# An antibody Fv against a DUF4398 domain-containing protein

Target sequence: MSIRWMMAAGLAALTLSGCASNDPAPLEQMRLTEQALEQAKAVGATDDVAELKLAQDKYAAAQIAMTAESYKKARLLAEQAELDARLAESKVLTQKSKDQLGELDKSLKRLRKQLGETD

Starting Fv: VH: EVKLQESGGGLVQPGGSLKLSCATSGFTFSDYDMYWVRQTPEKRLEWVAYISTYGSTTYYPDTVKGRFTISRDNAKNTLYLQMSRLKSEDTAMYYCARGAMSISDFYWGQGTTVTVSS VL: DIVLTQSPSSLSASLGDTITITCHASQNIDDDFSWYQQKPGNIPKLLIYKVSRLQTGVPSRFSGSGSGTGFTLTISSLQPEDIATYYCQQYHDIPFTFGGGTKLEIK

In silico complex, binder last:
Amino acid sequence: MSIRWMMAAGLAALTLSGCASNDPAPLEQMRLTEQALEQAKAVGATDDVAELKLAQDKYAAAQIAMTAESYKKARLLAEQAELDARLAESKVLTQKSKDQLGELDKSLKRLRKQLGETD
Amino acid sequence: EVKLQESGGGLVQPGGSLKLSCATSGFTFSDYDMYWVRQTPEKRLEWVAYISTYGSTTYYPDTVKGRFTISRDNAKNTLYLQMSRLKSEDTAMYYCARGAMSISDFYWGQGTTVTVSS
Amino acid sequence: DIVLTQSPSSLSASLGDTITITCHASQNIDDDFSWYQQKPGNIPKLLIYKVSRLQTGVPSRFSGSGSGTGFTLTISSLQPEDIATYYCQQYHDIPFTFGGGTKLEIK
């Protein structure tokens, strides 16, 4: 029995599972989105970061869709919220890297002046 | 058992401020989004505030937007409604409500009365 | 905001009657629709949600129908304990909104 057959059997099982008629309550996706929001806040994202605001609004909309038992809608909104939260985190981390490079550049210029290498 | 107990209602003059509290017990407060709903003396019902589980997202109808602020303290299991620039139209019984994954599982408190009168 | 227009605003009927109350939404709300009953001196109580699902403990003489923008509550075999004000509600979009209410009186 080859590894190719086990992979094909696994993929066929996943496709059969994908034919289910109703979406279950997306509890795992809601948890992943909560985690992504917490991670963005932990690196310093605030309401000034547009993607954090979008993520928070989509997560609230997902919770409201849960109230309506609209589980497909809730899952899609939570997935989008997770992506926006991760983008917010990435934008904050990128800005921190740019700031660190800027401080390094200032330090190098000050050192060069001390050594008499400028102008 | 689930308990929601509102407090902080009373008589206040127009233009005044009042802060309502909703003490909760019998469930994990931080897992639930929360609402305030009011009923006027004319028996009209209105959802007046929403707050998400983290407290990061809030919604208000236009009737109270800019004047009411919903907040929560998940460490104290308590929901708040700060009401400012109160009008006579804000006279009502105010209920806190716990949200749920189905409207059938919403839980309402007992209410606290706010009267805005000269 | 989604506006719910409820009709009639008041209704007088005899014991044993069948009555209907209607509610119209200003936009499609799918089946995210509920009916509440409020008896004098009590908080509102959910009767029906998802248009037609009876809440636990609600008698089968209560029924709901409709979809999209038009919804109906039907009460058959009217009983004395049905004296109440009835409200429709949508929970499709925030803010959730109520209809204006229908006061039911028994002749």
């Amino acid at each position: 029995m080859s590894i190719r057959w086990m992979m094909a059997a696994g993929l066929a099982a996943l496709t059969l599972s994908g034919c289910a008629s109703n979406d279950p309550a997306p509890l795992e996706q809601m948890r992943l989105t909560e985690q992504a929001l917490e991670q963005a806040k932990a690196v310093g994202a605030t309401d000034d970061v547009a993607e954090l605001k979008l993520a928070q609004d989509k997560y609230a909309a997902a919770q409201i869709a849960m109230t309506a038992e609209s589980y497909k809608k809730a899952r899609l909104l939570a997935e989008q919220a997770e992506l926006d939260a991760r983008l917010a985190e990435s934008k904050v981390l990128t800005q921190k890297s740019k700031d660190q490079l800027g401080e390094l550049d200032k330090s190098l210029k000050r050192l060069r002046k001390q050594l008499g290498e400028t102008d | 058992e689930v308990k929601l107990q509102e407090s902080g209602g009373g008589l206040v003059q127009p233009g005044g401020s009042l802060k309502l509290s909703c003490a909760t017990s019998g469930f994990t407060f931080s897992d639930y989004d929360m609402y305030w709903v009011r009923q006027t003396p004319e028996k009209r019902l209105e959802w007046v505030a929403y707050i998400s589980t983290y407290g990061s997202t809030t919604y208000y109808p236009d009737t109270v937007k800019g004047r009411f602020t919903i907040s929560r303290d998940n460490a104290k299991n308590t929901l708040y409604l700060q009401m400012s620039r109160l009008k006579s139209e804000d006279t009502a019984m105010y209920y806190c409500a716990r949200g749920a994954m189905s409207i059938s599982d919403f839980y309402w408190g007992q209410g606290t009365t706010v009267t805005v009168s000269s | 905001d989604i506006v719910l227009t409820q009709s009639p605003s008041s209704l007088s009927a005899s014991l044993g009657d069948t009555i209907t109350i209607t509610c119209h939404a200003s936009q499609n709300i799918d089946d995210d629709f509920s009916w509440y009953q409020q008896k004098p001196g009590n908080i509102p109580k959910l009767l029906i949600y998802k248009v037609s699902r009876l809440q636990t403990g609600v008698p089968s003489r209560f029924s709901g129908s409709g979809s999209g923008t038009g919804f109906t509550l039907t009460i058959s075999s009217l009983q004395p304990e049905d004296i109440a004000t009835y409200y429709c509600q949508q929970y499709h979009d925030i803010p959730f909104t109520f209809g204006g209410g229908t006061k039911l009186e028994i002749k």

The site on this DUF4398 domain-containing protein was largely helical. In the starting model, CDR-H2 lay against the target's Glu34, Gln56, Tyr59, Ala60 and Gln63, while CDR-H3 and the light chain gathered around Ile64, Thr67, Ala68 and the loop residue Glu69.

Antibody residues are marked HC (heavy chain) or LC (light chain), and unmarked residues belong to the target. Numbering is sequential along each chain. All structures and outcomes here are computed predictions, not laboratory measurements. Each variant was compared with the parent sequence, the best design up to that point.

## CDR-H2 and the helical face

HC T53P + HC T57R was predicted to impair binding severely. HC Thr53 had only grazed Glu34, Tyr59 and Gln63, and HC Thr57 had rested on Ala60. The variant could not be placed reliably on the target, leaving it unclear whether the rigid proline or the long, charged arginine was responsible.

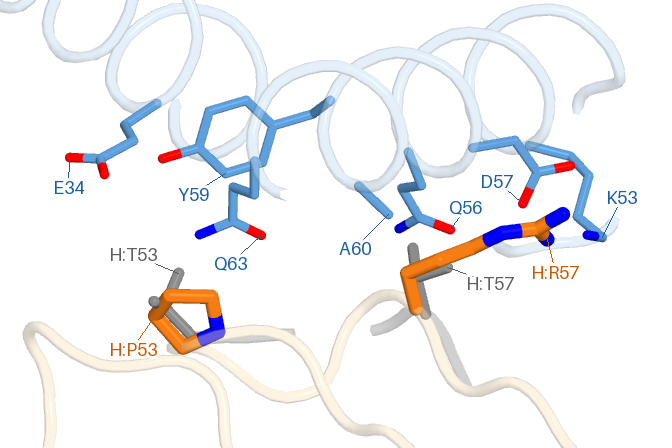
HC T53P + HC T57R overlaid on the parent pose near Glu34, Gln56, Tyr59 and Ala60, with old side chains gray, new ones orange and target residues blue. Here and below, any dashes link polar atoms that lie close in one sampled model; the discussion ignores those that don't recur across predictions.

With HC T57V + HC S102A, predicted affinity was higher. Valine, shaped like threonine but nonpolar, packed against Gln56 and Tyr59 instead of Ala60, and may have suited the aromatic ring better. HC Ala102 still touched Glu69 but lacked serine's hydrogen bond. Elsewhere, HC Asp33 met Gln63, HC Ser52 met Tyr59 and the HC Gly55 backbone bonded to Glu34, while HC Ala100 lost its backbone bond to Thr67. Both substitutions entered the parent sequence.

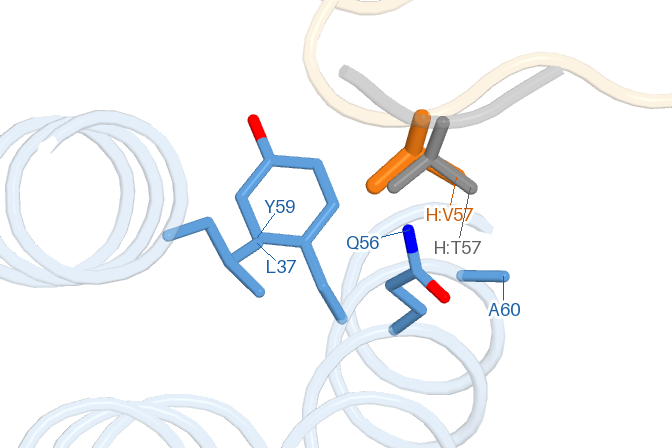
HC T57V near Gln56, Tyr59 and Ala60, with the old binder overlaid on the new pose.

## Around Gln63 and Thr67

HC Y35W + HC I103V underperformed in silico. HC Tyr35 had brushed Gln63 and Thr67, whereas tryptophan made no lasting contact. HC Val103 kept the backbone-to-backbone hydrogen bond with Thr67 but, one carbon smaller than isoleucine, no longer packed against it. Either change could have loosened the fit.

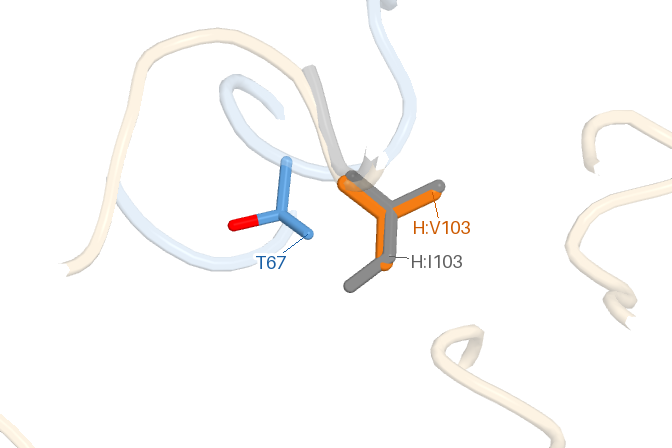
HC I103V beside Thr67.

HC D31P was predicted to diminish binding. Neither residue at this CDR-H1 position touched the target consistently, so the contacts offer no explanation. Proline may have constrained the loop unfavorably.

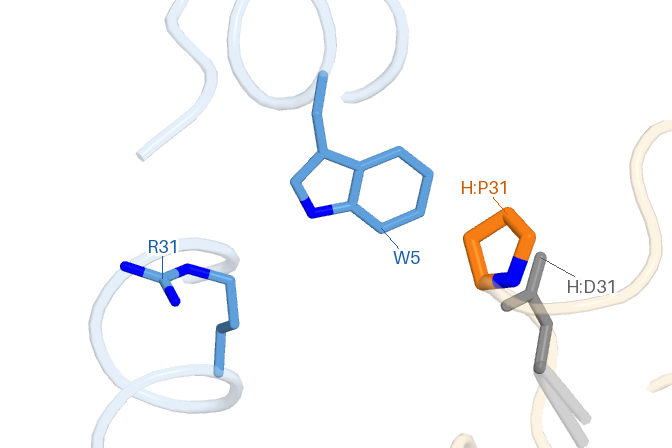
HC D31P with Trp5 and Arg31 of the target.

Predicted affinity was far lower for HC S52Y + HC I103N. HC Ser52 had hydrogen-bonded to Glu34 and nestled against Tyr59, and HC Ile103 had gripped Thr67. No dependable complex emerged for the variant. A tyrosine ring may have crowded the first spot, or polar asparagine may have been a poor packing partner at the second.

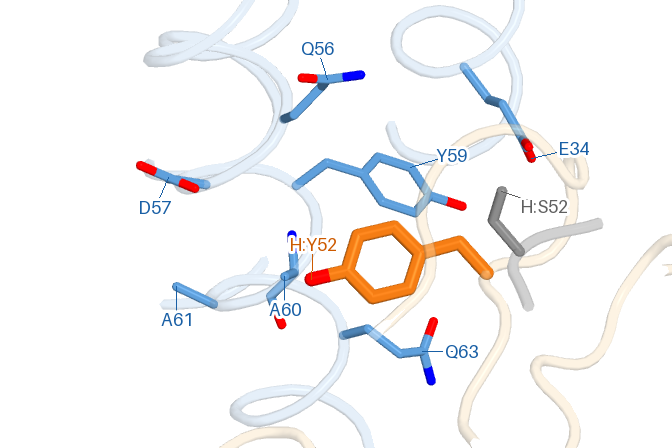
HC S52Y overlaid on the parent pose near Glu34, Tyr59 and Gln63.

HC V57T + HC M101G was predicted to diminish binding sharply. Threonine returned to Ala60, giving up Gln56 and Tyr59. HC Met101 had packed on Leu27 and Met66 and made a backbone hydrogen bond to Tyr71, while flexible glycine only skimmed the surface. CDR-H2 also lost contacts with Glu34, Tyr59 and Gln63, although LC Lys50 reached Glu69. Both heavy-chain loops had loosened, so neither substitution could be singled out.

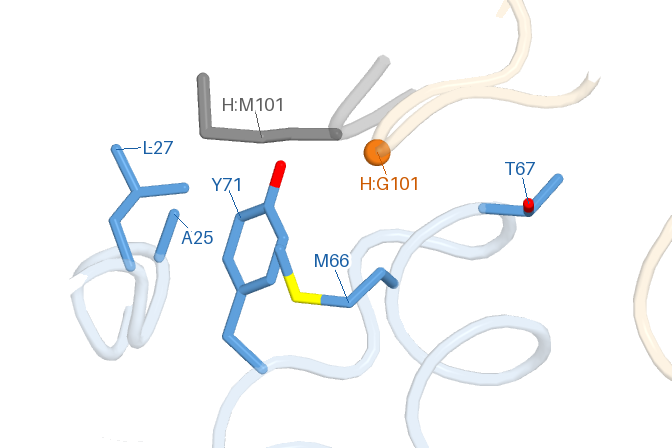
HC M101G near Leu27, Met66 and Tyr71.

HC D33L + LC D93V underperformed by a wide margin in silico. Leucine still packed on Gln63 but could not hydrogen-bond to it as aspartate had, and LC Val93 lost a faint contact with Ile64. The pose shifted, with HC Ser52 leaving Glu34 and Tyr59, HC Tyr50 leaving Gln63, and HC Asp31 approaching the like-charged Glu34. New contacts with Leu37 and Thr67 apparently did not compensate.

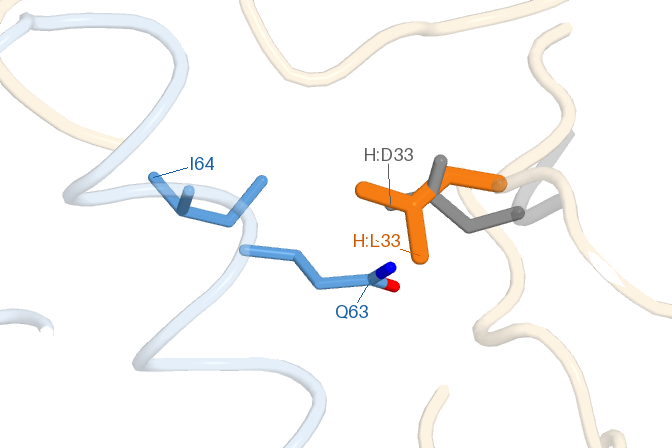
HC D33L near Gln63 and Ile64, with the old binder overlaid on the new pose.

HC F106H was predicted to impair binding drastically. Phenylalanine had packed against Thr67, and with histidine the model found no convincing way to dock the antibody. This lone substitution suggests that a smaller, more polar ring cannot do the same job, whether in covering Thr67 or supporting CDR-H3.

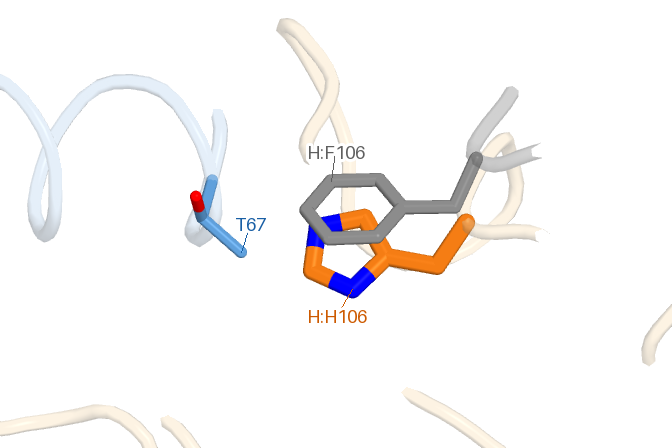
HC F106H beside Thr67.

## Glu34, Glu38 and Glu69

HC Y54R + HC A102S was predicted to boost binding. Arginine kept tyrosine's packing and backbone hydrogen bond at Glu34, and also lay along Glu38, forming a salt bridge with it. Serine restored the hydrogen bond to Glu69. Both plausibly suited these acidic residues well enough to outweigh the hydrogen bonds lost from HC Asp33 to Gln63 and from HC Ser56 to Glu38. This variant became the parent sequence.

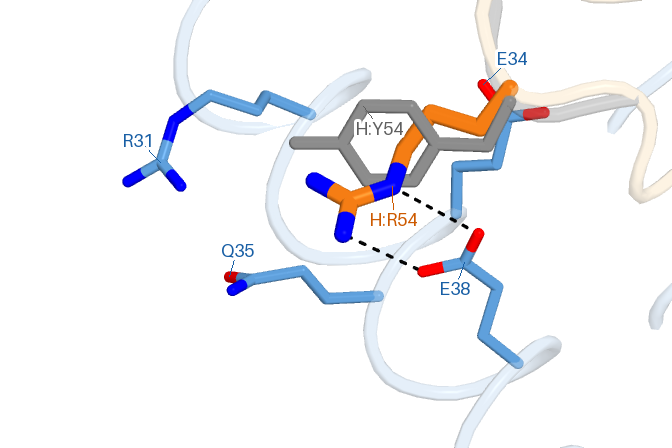
HC Y54R near Arg31, Glu34, Gln35 and Glu38 of the target.

For HC S102K + LC Y91S, predicted affinity was much lower. Lysine touched Glu69 but formed no salt bridge to replace serine's hydrogen bond. LC Tyr91 had covered Thr67 and Ala68, whereas the small serine scarcely reached Ile64 and Thr67. HC Ile103 and LC Phe96 also stopped packing on Thr67, so the loss may reflect a wider loosening around that residue.

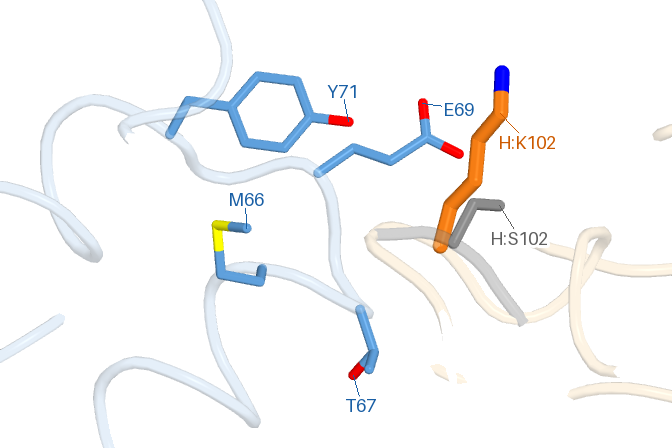
HC S102K near Thr67, Glu69 and Tyr71, with the old binder overlaid on the new pose.

HC S56Q + LC K50V left predicted affinity about the same, and was not kept. Glutamine preserved the backbone hydrogen bonds to Glu34 and Lys41 and added packing on Glu38, while valine gave up lysine's hydrogen bond to the Ala68 backbone. The effects may have been small or may have cancelled.

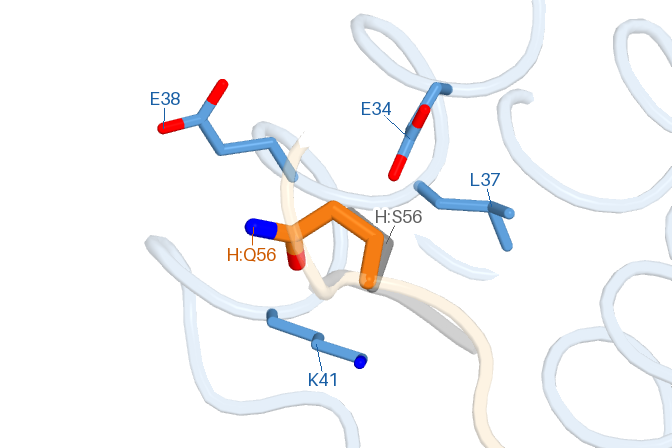
HC S56Q among Glu34, Leu37, Glu38 and Lys41.

HC T53P outperformed the parent sequence in silico and was carried forward. Threonine had by now been hydrogen-bonding to Glu34 through both backbone and side chain, whereas proline lay only lightly against Glu34 and Tyr59. HC Asp33 regained its hydrogen bond to Gln63. The local contacts do not explain the gain, but proline may have steadied CDR-H2 in a useful shape. The result casts suspicion on HC T57R in the first variant, although the background differed.

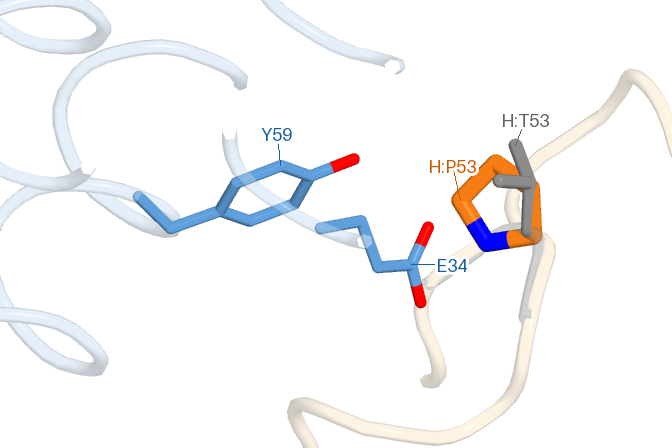
HC T53P beside Glu34 and Tyr59.

## CDR-H3 and CDR-H2

HC A100G made no appreciable difference to predicted binding and was set aside. Alanine had been in marginal contact with Gln63 and Thr67, and glycine made a backbone hydrogen bond to Gln63. Added flexibility may have offset that bond.

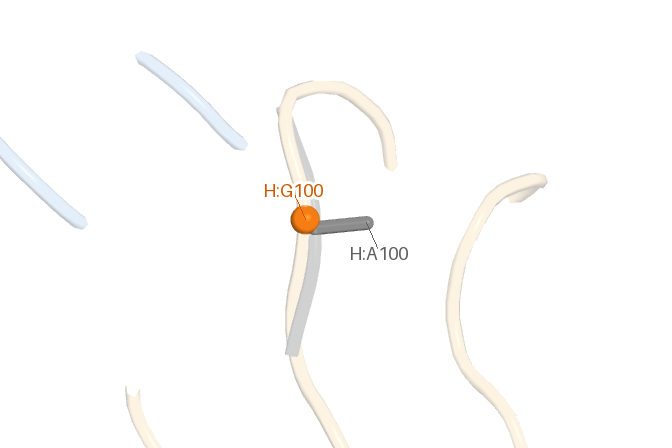
HC A100G with the old binder overlaid on the new pose and no target residue near enough to be drawn.

HC M101S + LC D32A performed on a par with the parent sequence in silico and was not adopted. Serine traded methionine's packing on Ala25 and Leu27 for Met66, and alanine largely withdrew from Ala68. Unlike the earlier glycine, HC Ser101 kept the backbone hydrogen bond to Tyr71, which may matter more here than a large hydrophobic side chain.

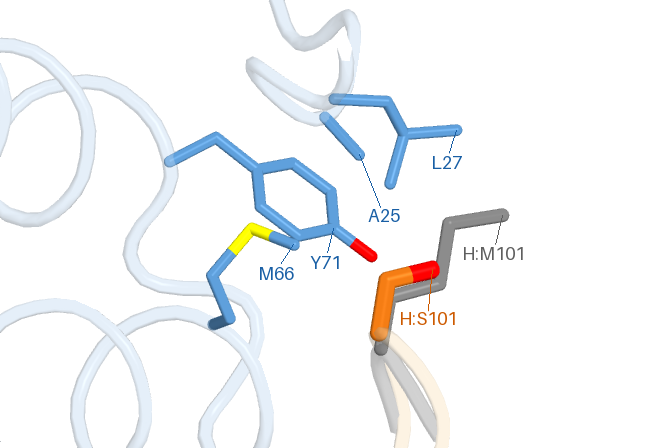
HC M101S near Ala25, Leu27, Met66 and Tyr71.

HC R54Y + HC V57T was predicted to impair binding greatly. Tyrosine still lay on Glu34 and Glu38 but could not form the salt bridge, and threonine kept Tyr59 while losing Gln56. HC Asp33 also left Gln63 and HC Ser56 stopped packing on Glu34, though HC Met101 gained Met66. These reversions support the value of arginine and valine together, without separating their contributions.

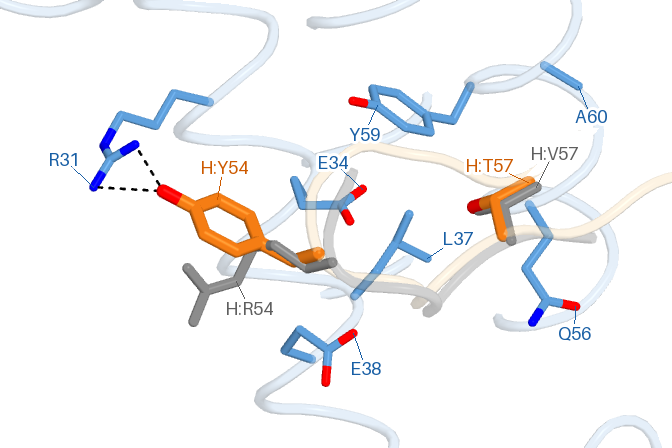
HC R54Y + HC V57T near Glu34, Glu38, Gln56 and Tyr59.

## The whole interface

The best design carried HC T53P + HC Y54R + HC T57V, with HC Ser102 restored. It had a confidently modelled interface and far higher predicted affinity than the starting Fv.

Final Fv: VH: EVKLQESGGGLVQPGGSLKLSCATSGFTFSDYDMYWVRQTPEKRLEWVAYISPRGSVTYYPDTVKGRFTISRDNAKNTLYLQMSRLKSEDTAMYYCARGAMSISDFYWGQGTTVTVSS VL: DIVLTQSPSSLSASLGDTITITCHASQNIDDDFSWYQQKPGNIPKLLIYKVSRLQTGVPSRFSGSGSGTGFTLTISSLQPEDIATYYCQQYHDIPFTFGGGTKLEIK

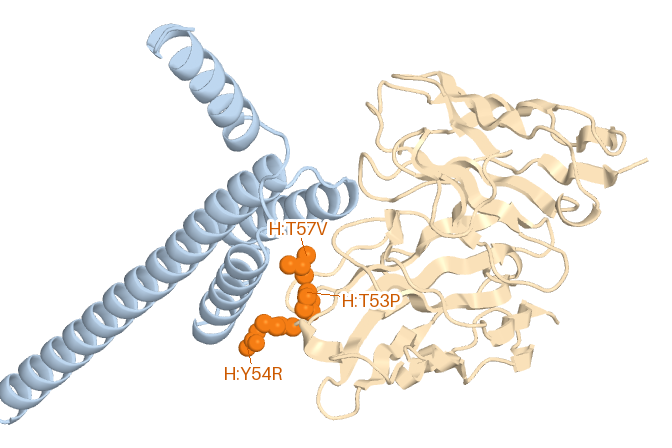
The final complex, with the target pale blue, the binder pale orange and side chains that differ from the start shown as orange spheres.

The predictions favor a CDR-H2 that holds Glu34 through its backbone and small polar side chains such as HC Ser52, with proline at HC 53, a positive arginine at HC 54 for Glu38, and a compact nonpolar valine at HC 57 for Gln56 and Tyr59. Of these, only the proline was tested alone.

They also favor hydrophobic and aromatic packing around Thr67 from HC Ile103, HC Phe106, LC Tyr91 and LC Phe96, with polar partners nearby: HC Asp33 for Gln63, and HC Ser102 and LC Arg53 for Glu69. HC 56, HC 100, LC 32 and LC 50 looked more tolerant, as did serine at HC 101.

The models argue against histidine at HC 106 and proline at HC 31. Paired substitutions give more tentative warnings against bulk at HC 52 or HC 57, glycine at HC 101, leucine at HC 33, and smaller or more polar replacements for the side chains covering Thr67.